Biochemist: The mercuric ion binding protein from Alcaligenaceae poses a problem of mixed chemistry: cysteines and an exposed leucine sit among hydroxyls, lysines and open backbone. How does an antibody cover the greasy parts while satisfying the polar ones?

The target sequence is MNRLKHLVFALCLWPFMAFGAEPSAQSVTIHIEGMTCSLCVTAINKALRSLPEVEKAKASLKNNEAVVIVPEGYPLETLLAEIEKTGYQGTIRSVAPVAASAGGKS

The starting antibody Fv is VH: QVQLVESGGGLVKPGGSLRLSCAASGFTINILQPSWVRQAPGKGLEWVGRIEFYGDTYTTDYAAPVKGRFTFSRDDSKNTLYLQMSSLKTEDTALYYCTTYKEDESEGGELLSYWGQGTLVTVSS VL: DIQMTQSPSSLSASVGDRVTITCRASQSGVRLLNWYQQKPGKAPKFLIYAAHFLEGGVPSRFRGSGSGTDFTLTISSLQPEDFATYYCQQLYGKTTTFGQGTKVEIK

This is the structural model for those sequences.
């Protein structure tokens, strides 16, 4: 009388193989020193949204920050360099994982 | 469509006062930085002042030569922006433009610039 | 306040020429460097914001570049409609200033 160990073992392996990792994104919060105007917000948004693979970007006067959605492993210094072209200085405040957005662009 | 029409220019003596109006049509809640820009005859552009909106409130900023003499304000009931000028000097003689920006969200955040035709202020004794 | 000095103050050029206009700040801290075009008797027209972004409908022969204290507007192949006066504008703190202007005239 053979035990069910072999069937249970096979079933456990199959679900793990079916759940492959999906591409992931990260939310980057950037502090932007001296962003004091609505036109400033528009320029920061345009600069960040012009970069390849930036999924979403939104600058905010209220918090003096921009929130940028990019692929995991994206070179964050590229975000800061693009902000610098507008005349502002950006500093990475935080990075957090998010679920990748299907087909979305900012 | 946003259209801006300035009025209230004219001849005034030094030390006098004048109020410029900028009547707007097609205004929406997403206009950016309503401003006054002036140009003396045969000279370049000079920024005078602006309104910045923060939610339901606003602040004003002025160029140094006019700070304390000019007041930028808004009357929402008339969809009109005002530049109150006092203690006028001959160097304030210029064509005064009202200008604003609008973000066009359908174009991925493109800025659109709107200018009036200007109203002439002459400060002369 | 930051002063913006444009160079040259005027120039003569022919259709098809490459034209370069510079705008230099008196100190660092310049933000939102913009460019405007103005024809006689007309209100200024917005061309470029934040040093290098073209406003919609601006022909691709216009290009803005630069950072820090030195900024450039380039017209790669001058057209008849490009004869005008050009202004840079910058933001510093809560104020903004224009350069003195550069007049581009037909040769």
């Amino acid at each position: 009388m053979n035990r069910l160990k072999h069937l249970v073992f096979a079933l456990c392996l199959w679900p793990f193989m079916a759940f492959g990792a999906e591409p992931s994104a990260q939310s980057v919060t950037i502090h932007i020193e001296g962003m004091t105007c609505s036109l400033c917000v528009t320029a920061i948004n345009k600069a960040l949204r012009s970069l390849p693979e930036v999924e979403k970007a939104k600058a905010s006067l209220k918090n003096n920050e921009a929130v940028v959605i990019v692929p995991e492993g994206y070179p964050l210094e590229t975000l800061l360099a693009e902000i610098e072209k507008t005349g502002y200085q950006g500093t990475i405040r935080s990075v957090a994982p998010v679920a990748a957005s299907a087909g979305g662009k900012s | 469509q946003v259209q801006l029409v300035e009025s209230g220019g004219g001849l005034v003596k030094p030390g006098g006062s004048l109020r410029l109006s900028c009547a707007a049509s097609g205004f929406t809640i997403n206009i950016l930085q309503p401003s006054w820009v002036r140009q003396a005859p045969g000279k370049g552009l000079e920024w005078v002042g602006r309104i910045e909106f923060y939610g339901d409130t606003y602040t004003t900023d002025y160029a140094a030569p006019v700070k304390g003499r000019f007041t930028f304000s808004r009357d929402d009931s008339k969809n009109t922006l005002y530049l109150q000028m006092s203690s006028l000097k001959t160097e304030d003689t210029a064509l005064y433009y009202c200008t604003t920006y609008k973000e066009d969200e359908s174009e991925g955040g493109e800025l659109l610039s709107y200018w009036g035709q200007g109203t002439l202020v002459t400060v002369s004794s | 306040d930051i002063q913006m000095t444009q160079s040259p103050s005027s120039l003569s050029a022919s259709v098809g020429d490459r034209v370069t206009i510079t705008c230099r700040a008196s100190q660092s801290g310049v933000r939102l460097l913009n460019w405007y075009q103005q024809k006689p008797g007309k209100a200024p027209k917005f061309l470029i914001y934040a040093a290098h972004f073209l406003e919609g409908g601006v022909p691709s022969r216009f290009r803005g570049s630069g950072s820090g204290t030195d900024f450039t507007l380039t017209i790669s192949s001058l057209q008849p409609e490009d004869f005008a006066t050009y202004y840079c504008q910058q933001l510093y703190g809560k104020t903004t200033t224009f350069g003195q202007g550069t007049k581009v005239e037909i040769k």

Structural biologist: Every structure and outcome here is a computer prediction, with no laboratory measurement behind it. Numbering runs sequentially along each chain, and residues without a heavy-chain or light-chain label are the target's. Each trial is compared with the reference, the best design so far, and its mutations are dropped unless it becomes the new reference.

Biochemist: Trial 1 changes heavy-chain Tyr101 to Ile and light-chain Phe53 to Leu. The tyrosine, in CDR-H3, rests on target Leu39, and the phenylalanine, in CDR-L2, on Lys46 and Ala47. What happens?

Structural biologist: Predicted affinity holds steady. Both replacements keep those partners, while hydrogen bonds appear elsewhere and heavy-chain Leu111 leaves Leu39. Branched hydrocarbons can apparently stand in for these rings.

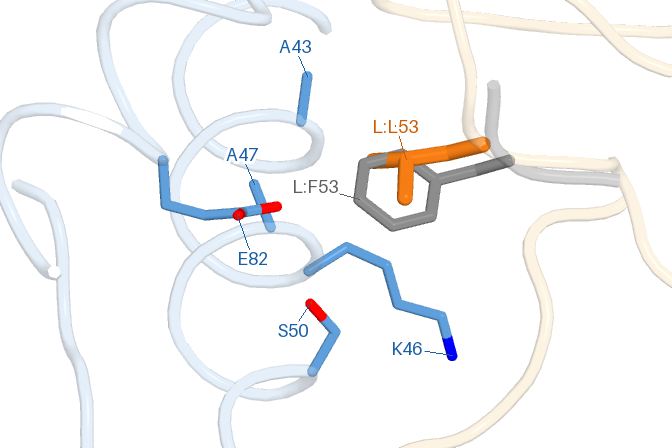
Light-chain Phe53 to Leu near Lys46 and Ala47, with the old side chain gray, the new one orange and target residues blue. These views use one predicted model apiece and draw its polar contacts as dashes; the text goes by what most predictions agree on, which may be fewer bonds.

Biochemist: Trial 2 takes light-chain Asn34 to Tyr, in CDR-L1. The asparagine only grazes target Leu39.

Structural biologist: That is expected to reduce affinity. No reliable complex emerges, so I can only infer that the ring is too bulky here.

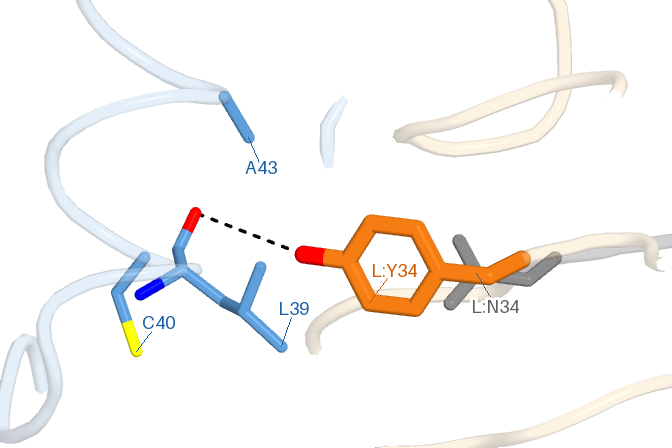
Light-chain Asn34 to Tyr near target Leu39, Cys40 and Ala43.

Biochemist: Trial 3 pairs heavy-chain Tyr101 to Val with light-chain His52 to Asp. The old residues lie against target Leu39 and Lys85, respectively.

Structural biologist: Predicted affinity falls, and the binding arrangement is uncertain. Valine may be too short, or aspartate may be a poor substitute for a ring against lysine's hydrocarbon stem.

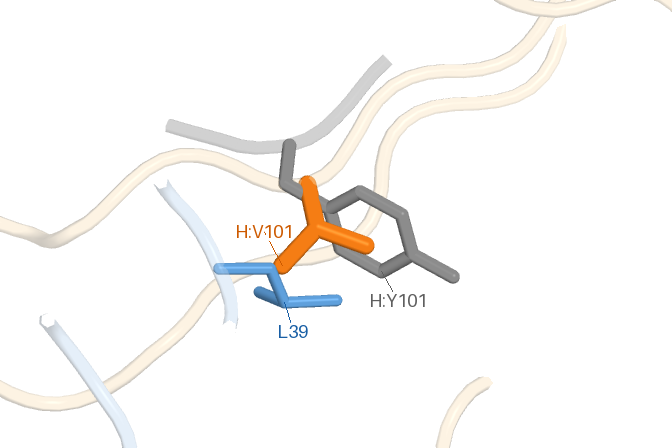
Heavy-chain Tyr101 to Val beside target Leu39, superimposed on the reference complex.

Biochemist: What about trial 4, light-chain Leu91 to Val? This CDR-L3 leucine brushes target Cys37, Cys40 and Tyr88.

Structural biologist: Predicted affinity is about the same. Valine brushes only Cys40, and elsewhere heavy-chain Glu103 gains a salt bridge to Arg49. A smaller nonpolar residue seems tolerable.

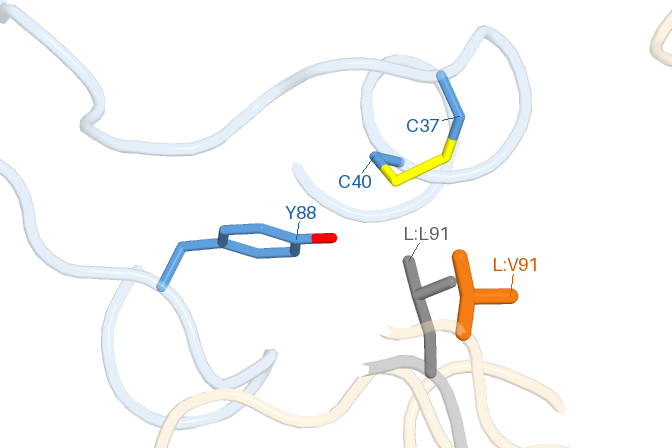
Light-chain Leu91 to Val near target Cys37, Cys40 and Tyr88.

Biochemist: Trial 5 combines heavy-chain Glu52 to Arg with light-chain Tyr49 to Trp. The CDR-H2 glutamate touches target Cys37 and hydrogen-bonds to Ser38's side chain and backbone. The framework tyrosine covers Ala43 and Lys46.

Structural biologist: The pair is expected to reduce affinity, and the model cannot place it confidently. Arginine's side chain cannot accept hydrogen bonds as glutamate's does, though tryptophan's bulk could also be responsible.

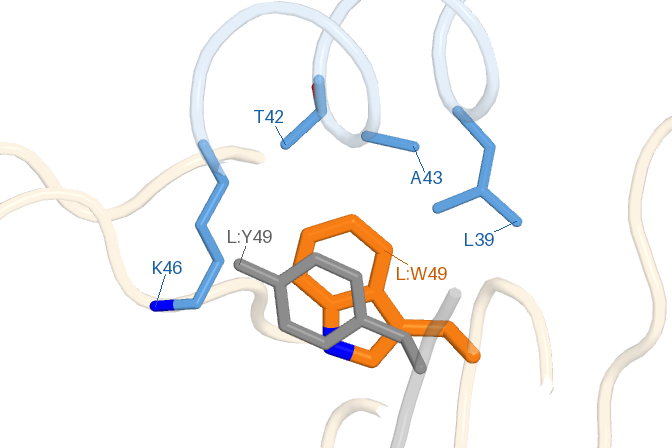
Light-chain Tyr49 to Trp near target Leu39, Thr42, Ala43 and Lys46.

Biochemist: Trial 6 changes heavy-chain Tyr54 to Phe and light-chain Leu32 to Met. The tyrosine touches target Leu61 and hydrogen-bonds to Thr36's backbone. The leucine contacts Leu39, Cys40 and Tyr88, with a backbone hydrogen bond to Thr86.

Structural biologist: Predicted affinity rises, making this the reference. Phenylalanine gives up the hydrogen bond but stays on Leu61. Methionine keeps leucine's contacts and reaches Ala43. Its flexibility may suit this nonpolar patch, but neither mutation is tested alone.

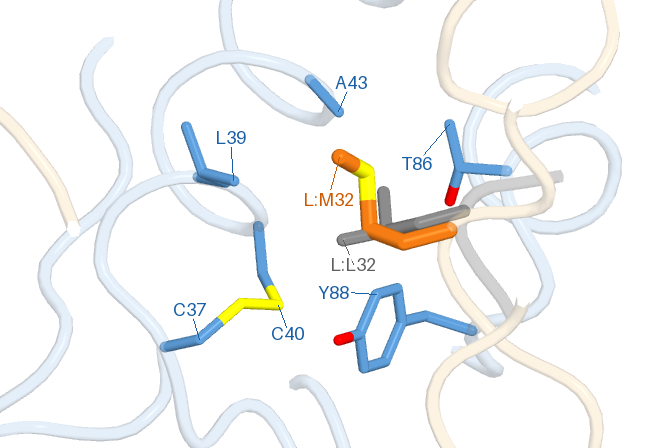
Light-chain Leu32 to Met among target Leu39, Cys40, Ala43 and Tyr88.

Biochemist: Trial 7 takes heavy-chain Tyr101 to Asn, opposite target Leu39, and light-chain Phe53 to Leu, opposite Lys46 and Ala47.

Structural biologist: Predicted affinity falls sharply, with no dependable structure. The same leucine is tolerated in trial 1, albeit on another reference, so I suspect the asparagine, a polar amide facing a hydrocarbon.

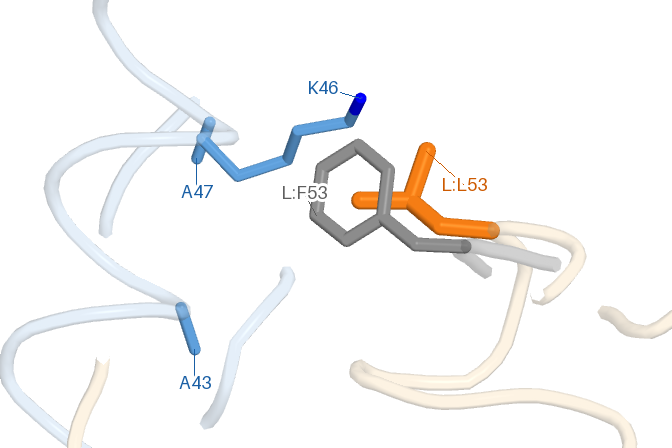
Light-chain Phe53 to Leu near target Lys46 and Ala47, superimposed on the reference complex.

Biochemist: Trial 8 has light-chain Val30 to Pro and Gly93 to Ile. The valine skims target Gly87, and the glycine's backbone hydrogen-bonds to Thr36.

Structural biologist: Together they are expected to enhance affinity, and both carry forward. Proline settles against Glu33, Gly34 and Tyr88, and isoleucine keeps the Thr36 bond. Light-chain Arg31 and Met32 gain backbone hydrogen bonds to Gly87 and Tyr88, while shedding some packing. Replacing flexible residues with more constrained ones may steady both loops.

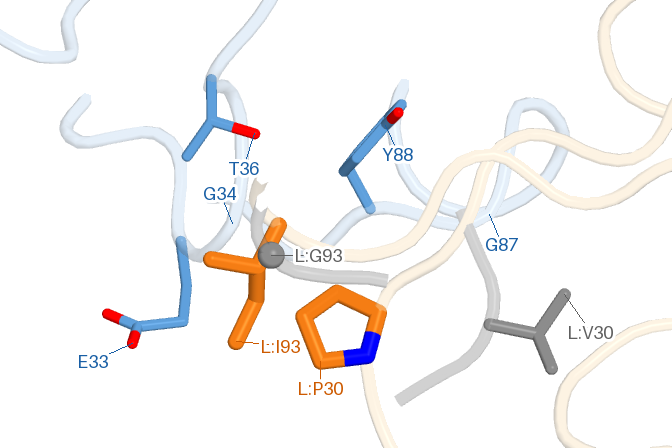
Light-chain Val30 to Pro and Gly93 to Ile near target Glu33, Gly34, Thr36 and Tyr88, with the old binder superimposed on the new complex.

Biochemist: In trial 9 we have heavy-chain Arg50 to Val and light-chain Ala50 to Ser. The arginine lightly touches target Thr36 and Cys37, and the alanine sits on Thr86.

Structural biologist: Predicted affinity falls. Valine makes no lasting contact, while serine stays on Thr86. Heavy-chain Leu32 loses Leu39, and light-chain Met32 loses its Tyr88 hydrogen bond, so either mutation may unsettle its neighbors.

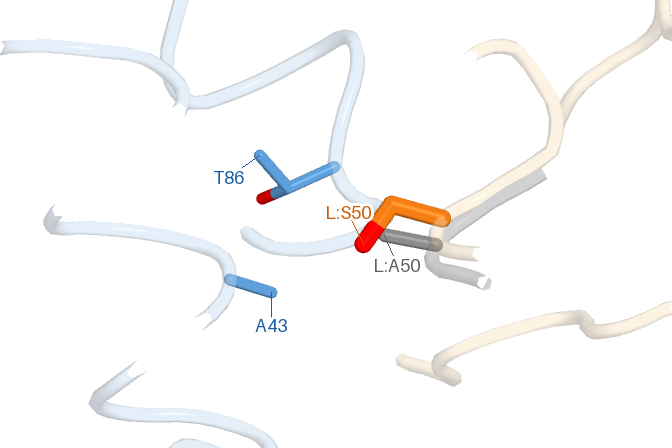
Light-chain Ala50 to Ser near target Ala43 and Thr86.

Biochemist: Trial 10 changes light-chain Ala50 to His and Phe53 to Trp, where the old residues meet target Thr86, and Lys46 and Ala47, respectively.

Structural biologist: This is expected to reduce affinity. Both rings reach Ala43, histidine hydrogen-bonds to Thr86's backbone, and tryptophan keeps Lys46. However, light-chain Pro30 loses Glu33 and Gly34, and light-chain Arg31 loses its Gly87 bond. Added bulk may lever CDR-L1 away.

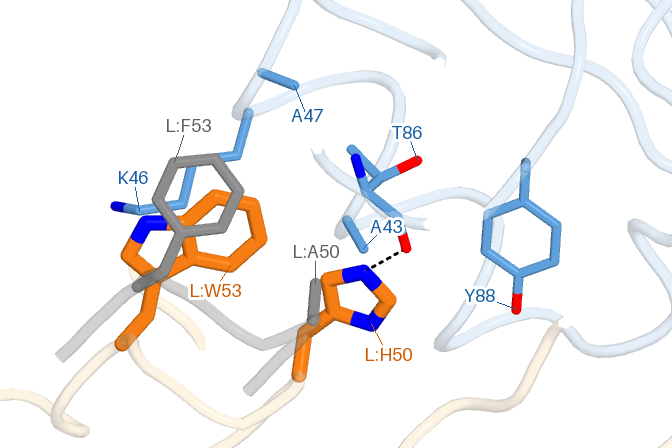
Light-chain Ala50 to His and Phe53 to Trp near target Ala43, Lys46, Ala47 and Thr86.

Biochemist: Trial 11 is heavy-chain Thr57 to Glu with light-chain Lys94 to Gly. Neither old residue touches the target consistently.

Structural biologist: Predicted affinity rises, and the variant becomes the reference. Neither new residue makes steady contact. Light-chain Leu91 gains Cys37, while light-chain Pro30 loses Glu33 and light-chain Ile93 loses its Thr36 bond. The contacts don't explain the gain.

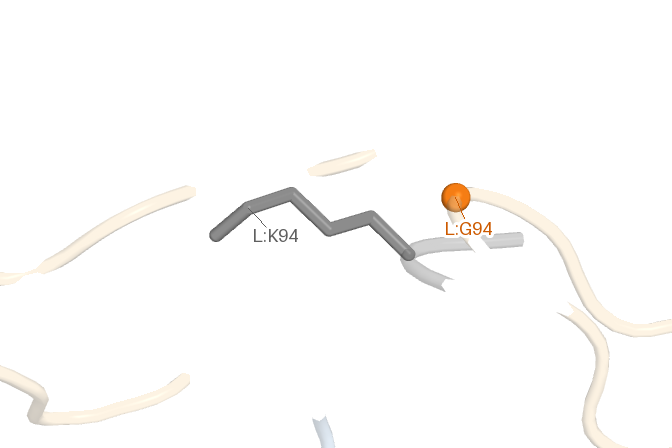
Light-chain Lys94 to Gly, with no target residue close enough to draw.

Biochemist: And trial 12, light-chain Ala51 to Val? That CDR-L2 alanine scarcely reaches target Lys85.

Structural biologist: The mutation is expected to enhance affinity, so it joins the reference. Valine nestles against Thr86, and light-chain Pro30 regains Glu33. The extra methyl groups probably fill a small gap.

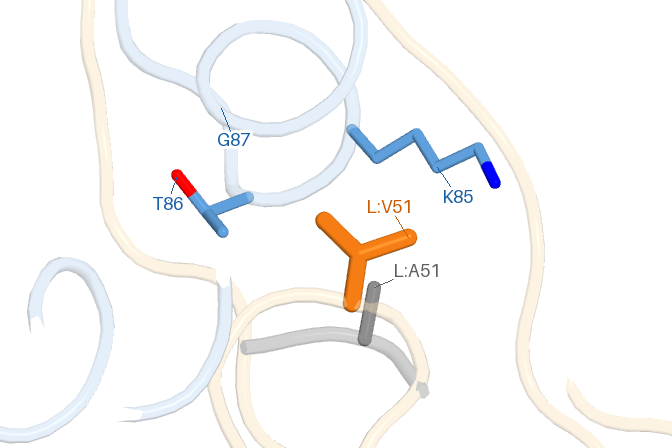
Light-chain Ala51 to Val near target Lys85, Thr86 and Gly87.

Biochemist: Trial 13 takes light-chain His52 to Phe and Ile93 to Gly. The histidine leans on target Lys85, the isoleucine on Thr36.

Structural biologist: Predicted affinity falls steeply. Phenylalanine keeps Lys85 and adds Thr86, but glycine hardly reaches Thr36, and heavy-chain Leu32 leaves Leu39. Losing isoleucine's packing is a plausible cause, though histidine's polarity may matter too.

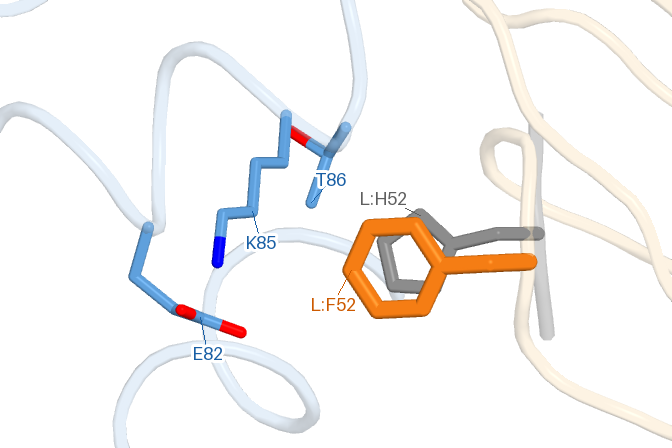
Light-chain His52 to Phe near target Glu82, Lys85 and Thr86.

Biochemist: Trial 14 combines heavy-chain Tyr101 to Leu with light-chain Leu91 to Arg. In this reference both old residues contact target Leu39.

Structural biologist: They are expected to reduce affinity greatly. The new leucine stays on Leu39, but arginine lies against Cys37 instead. The antibody shifts, and heavy-chain Leu32 and Gln33 lose Leu39. A charge beside that nonpolar residue is the likelier problem.

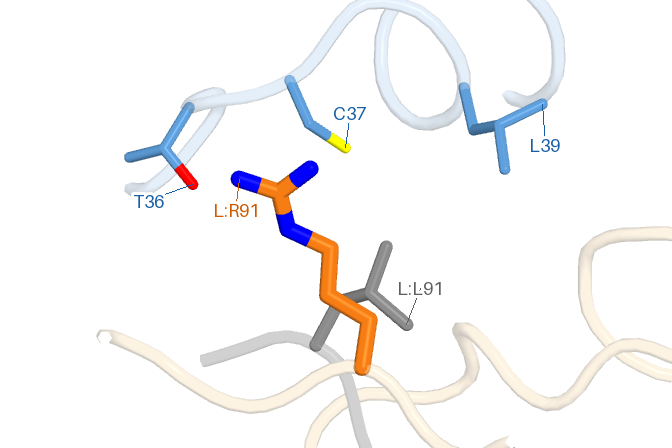
Light-chain Leu91 to Arg near target Thr36, Cys37 and Leu39.

Biochemist: Trial 15 changes light-chain Arg31 to Thr and Phe53 to Lys. The arginine's backbone bonds to target Gly87's, and the phenylalanine covers Lys46 and Ala47.

Structural biologist: There is a large fall in predicted affinity. Threonine keeps the backbone bond, but lysine only grazes Lys46, which gains a salt bridge from heavy-chain Glu103. Lost nonpolar cover and neighboring positive charges could explain the result, though threonine may contribute.

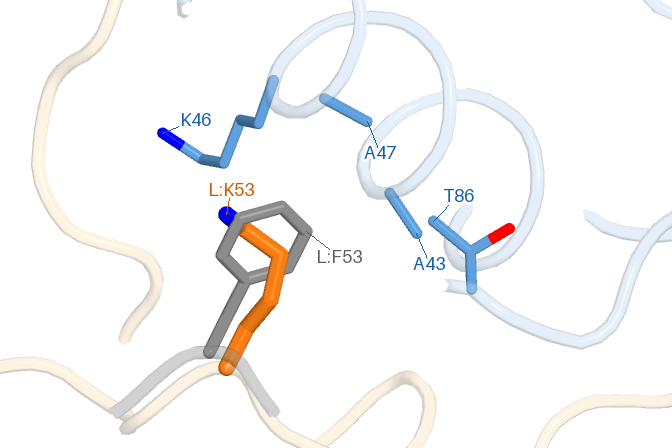
Light-chain Phe53 to Lys near target Ala43, Lys46 and Ala47.

Biochemist: Trial 16 joins light-chain His52 to Phe with light-chain Leu91 to Arg, at the contacts with target Lys85 and Leu39.

Structural biologist: Predicted affinity falls a long way. Phenylalanine has no steady partner, arginine moves to Cys37, and heavy-chain Leu32 and Gln33 again lose Leu39. The resemblance to trial 14 points toward the arginine.

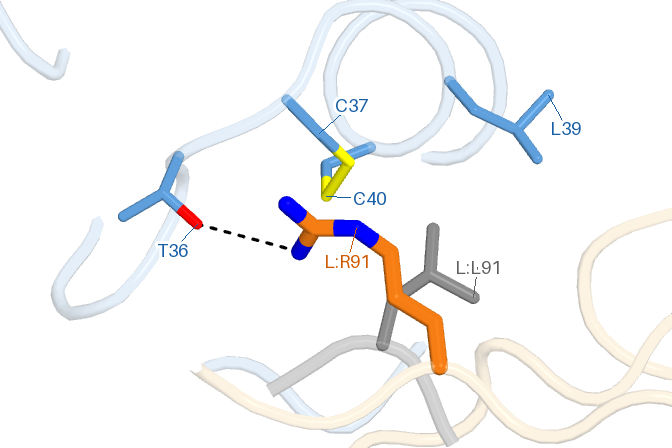
Light-chain Leu91 to Arg among target Thr36, Cys37, Leu39 and Cys40.

Biochemist: Trial 17 is light-chain Leu91 to Arg alone, replacing the leucine against target Leu39.

Structural biologist: It is expected to reduce affinity severely, and no trustworthy complex is predicted. Arginine therefore suffices for a large loss, so trials 14 and 16 say little about their other mutations. Given the tolerance for valine, this position probably needs a modest, nonpolar side chain.

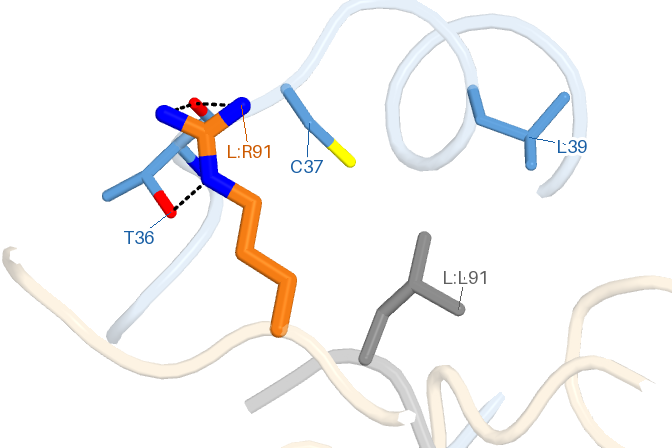
Light-chain Leu91 to Arg beside target Thr36, Cys37 and Leu39.

Biochemist: Which design comes out best overall?

Structural biologist: The one from trial 12, with a confidently modelled interface and predicted affinity far above the start. It carries heavy-chain Tyr54 to Phe and Thr57 to Glu, plus light-chain Val30 to Pro, Leu32 to Met, Ala51 to Val, Gly93 to Ile and Lys94 to Gly.

Its sequence is VH: QVQLVESGGGLVKPGGSLRLSCAASGFTINILQPSWVRQAPGKGLEWVGRIEFFGDEYTTDYAAPVKGRFTFSRDDSKNTLYLQMSSLKTEDTALYYCTTYKEDESEGGELLSYWGQGTLVTVSS VL: DIQMTQSPSSLSASVGDRVTITCRASQSGPRMLNWYQQKPGKAPKFLIYAVHFLEGGVPSRFRGSGSGTDFTLTISSLQPEDFATYYCQQLYIGTTTFGQGTKVEIK

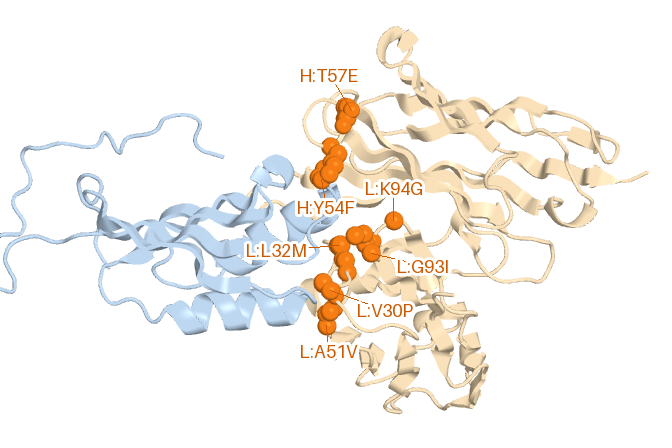
The whole final complex, with the target pale blue, the binder pale orange and side chains that differ from the start as orange spheres.

Biochemist: So what does this target want from a binder?

Structural biologist: The predictions favor a largely nonpolar collar around target Leu39, built from heavy-chain Leu32, Gln33, Tyr101 and Leu111 and light-chain Met32 and Leu91. Along the target's Lys85 to Tyr88 stretch, they favor compact packing from light-chain Pro30, Ala50 and Val51, with backbone hydrogen bonds from light-chain Arg31 and Met32. Only the valine's benefit is shown in isolation.

Around the edges, they favor hydrophobic side chains at light-chain 53, over Lys46 and Ala47, at light-chain 93, on Thr36, and at heavy-chain 54, on Leu61. The best design also keeps heavy-chain Glu52 bonded to Ser38 and heavy-chain Glu110 paired with Lys46.

They argue most clearly against arginine at light-chain 91 and tyrosine at light-chain 34. Less certainly, since those mutations come in pairs, they disfavor a small polar residue at heavy-chain 101, a positive charge at light-chain 53, and extra bulk at light-chain 50 and 53 together.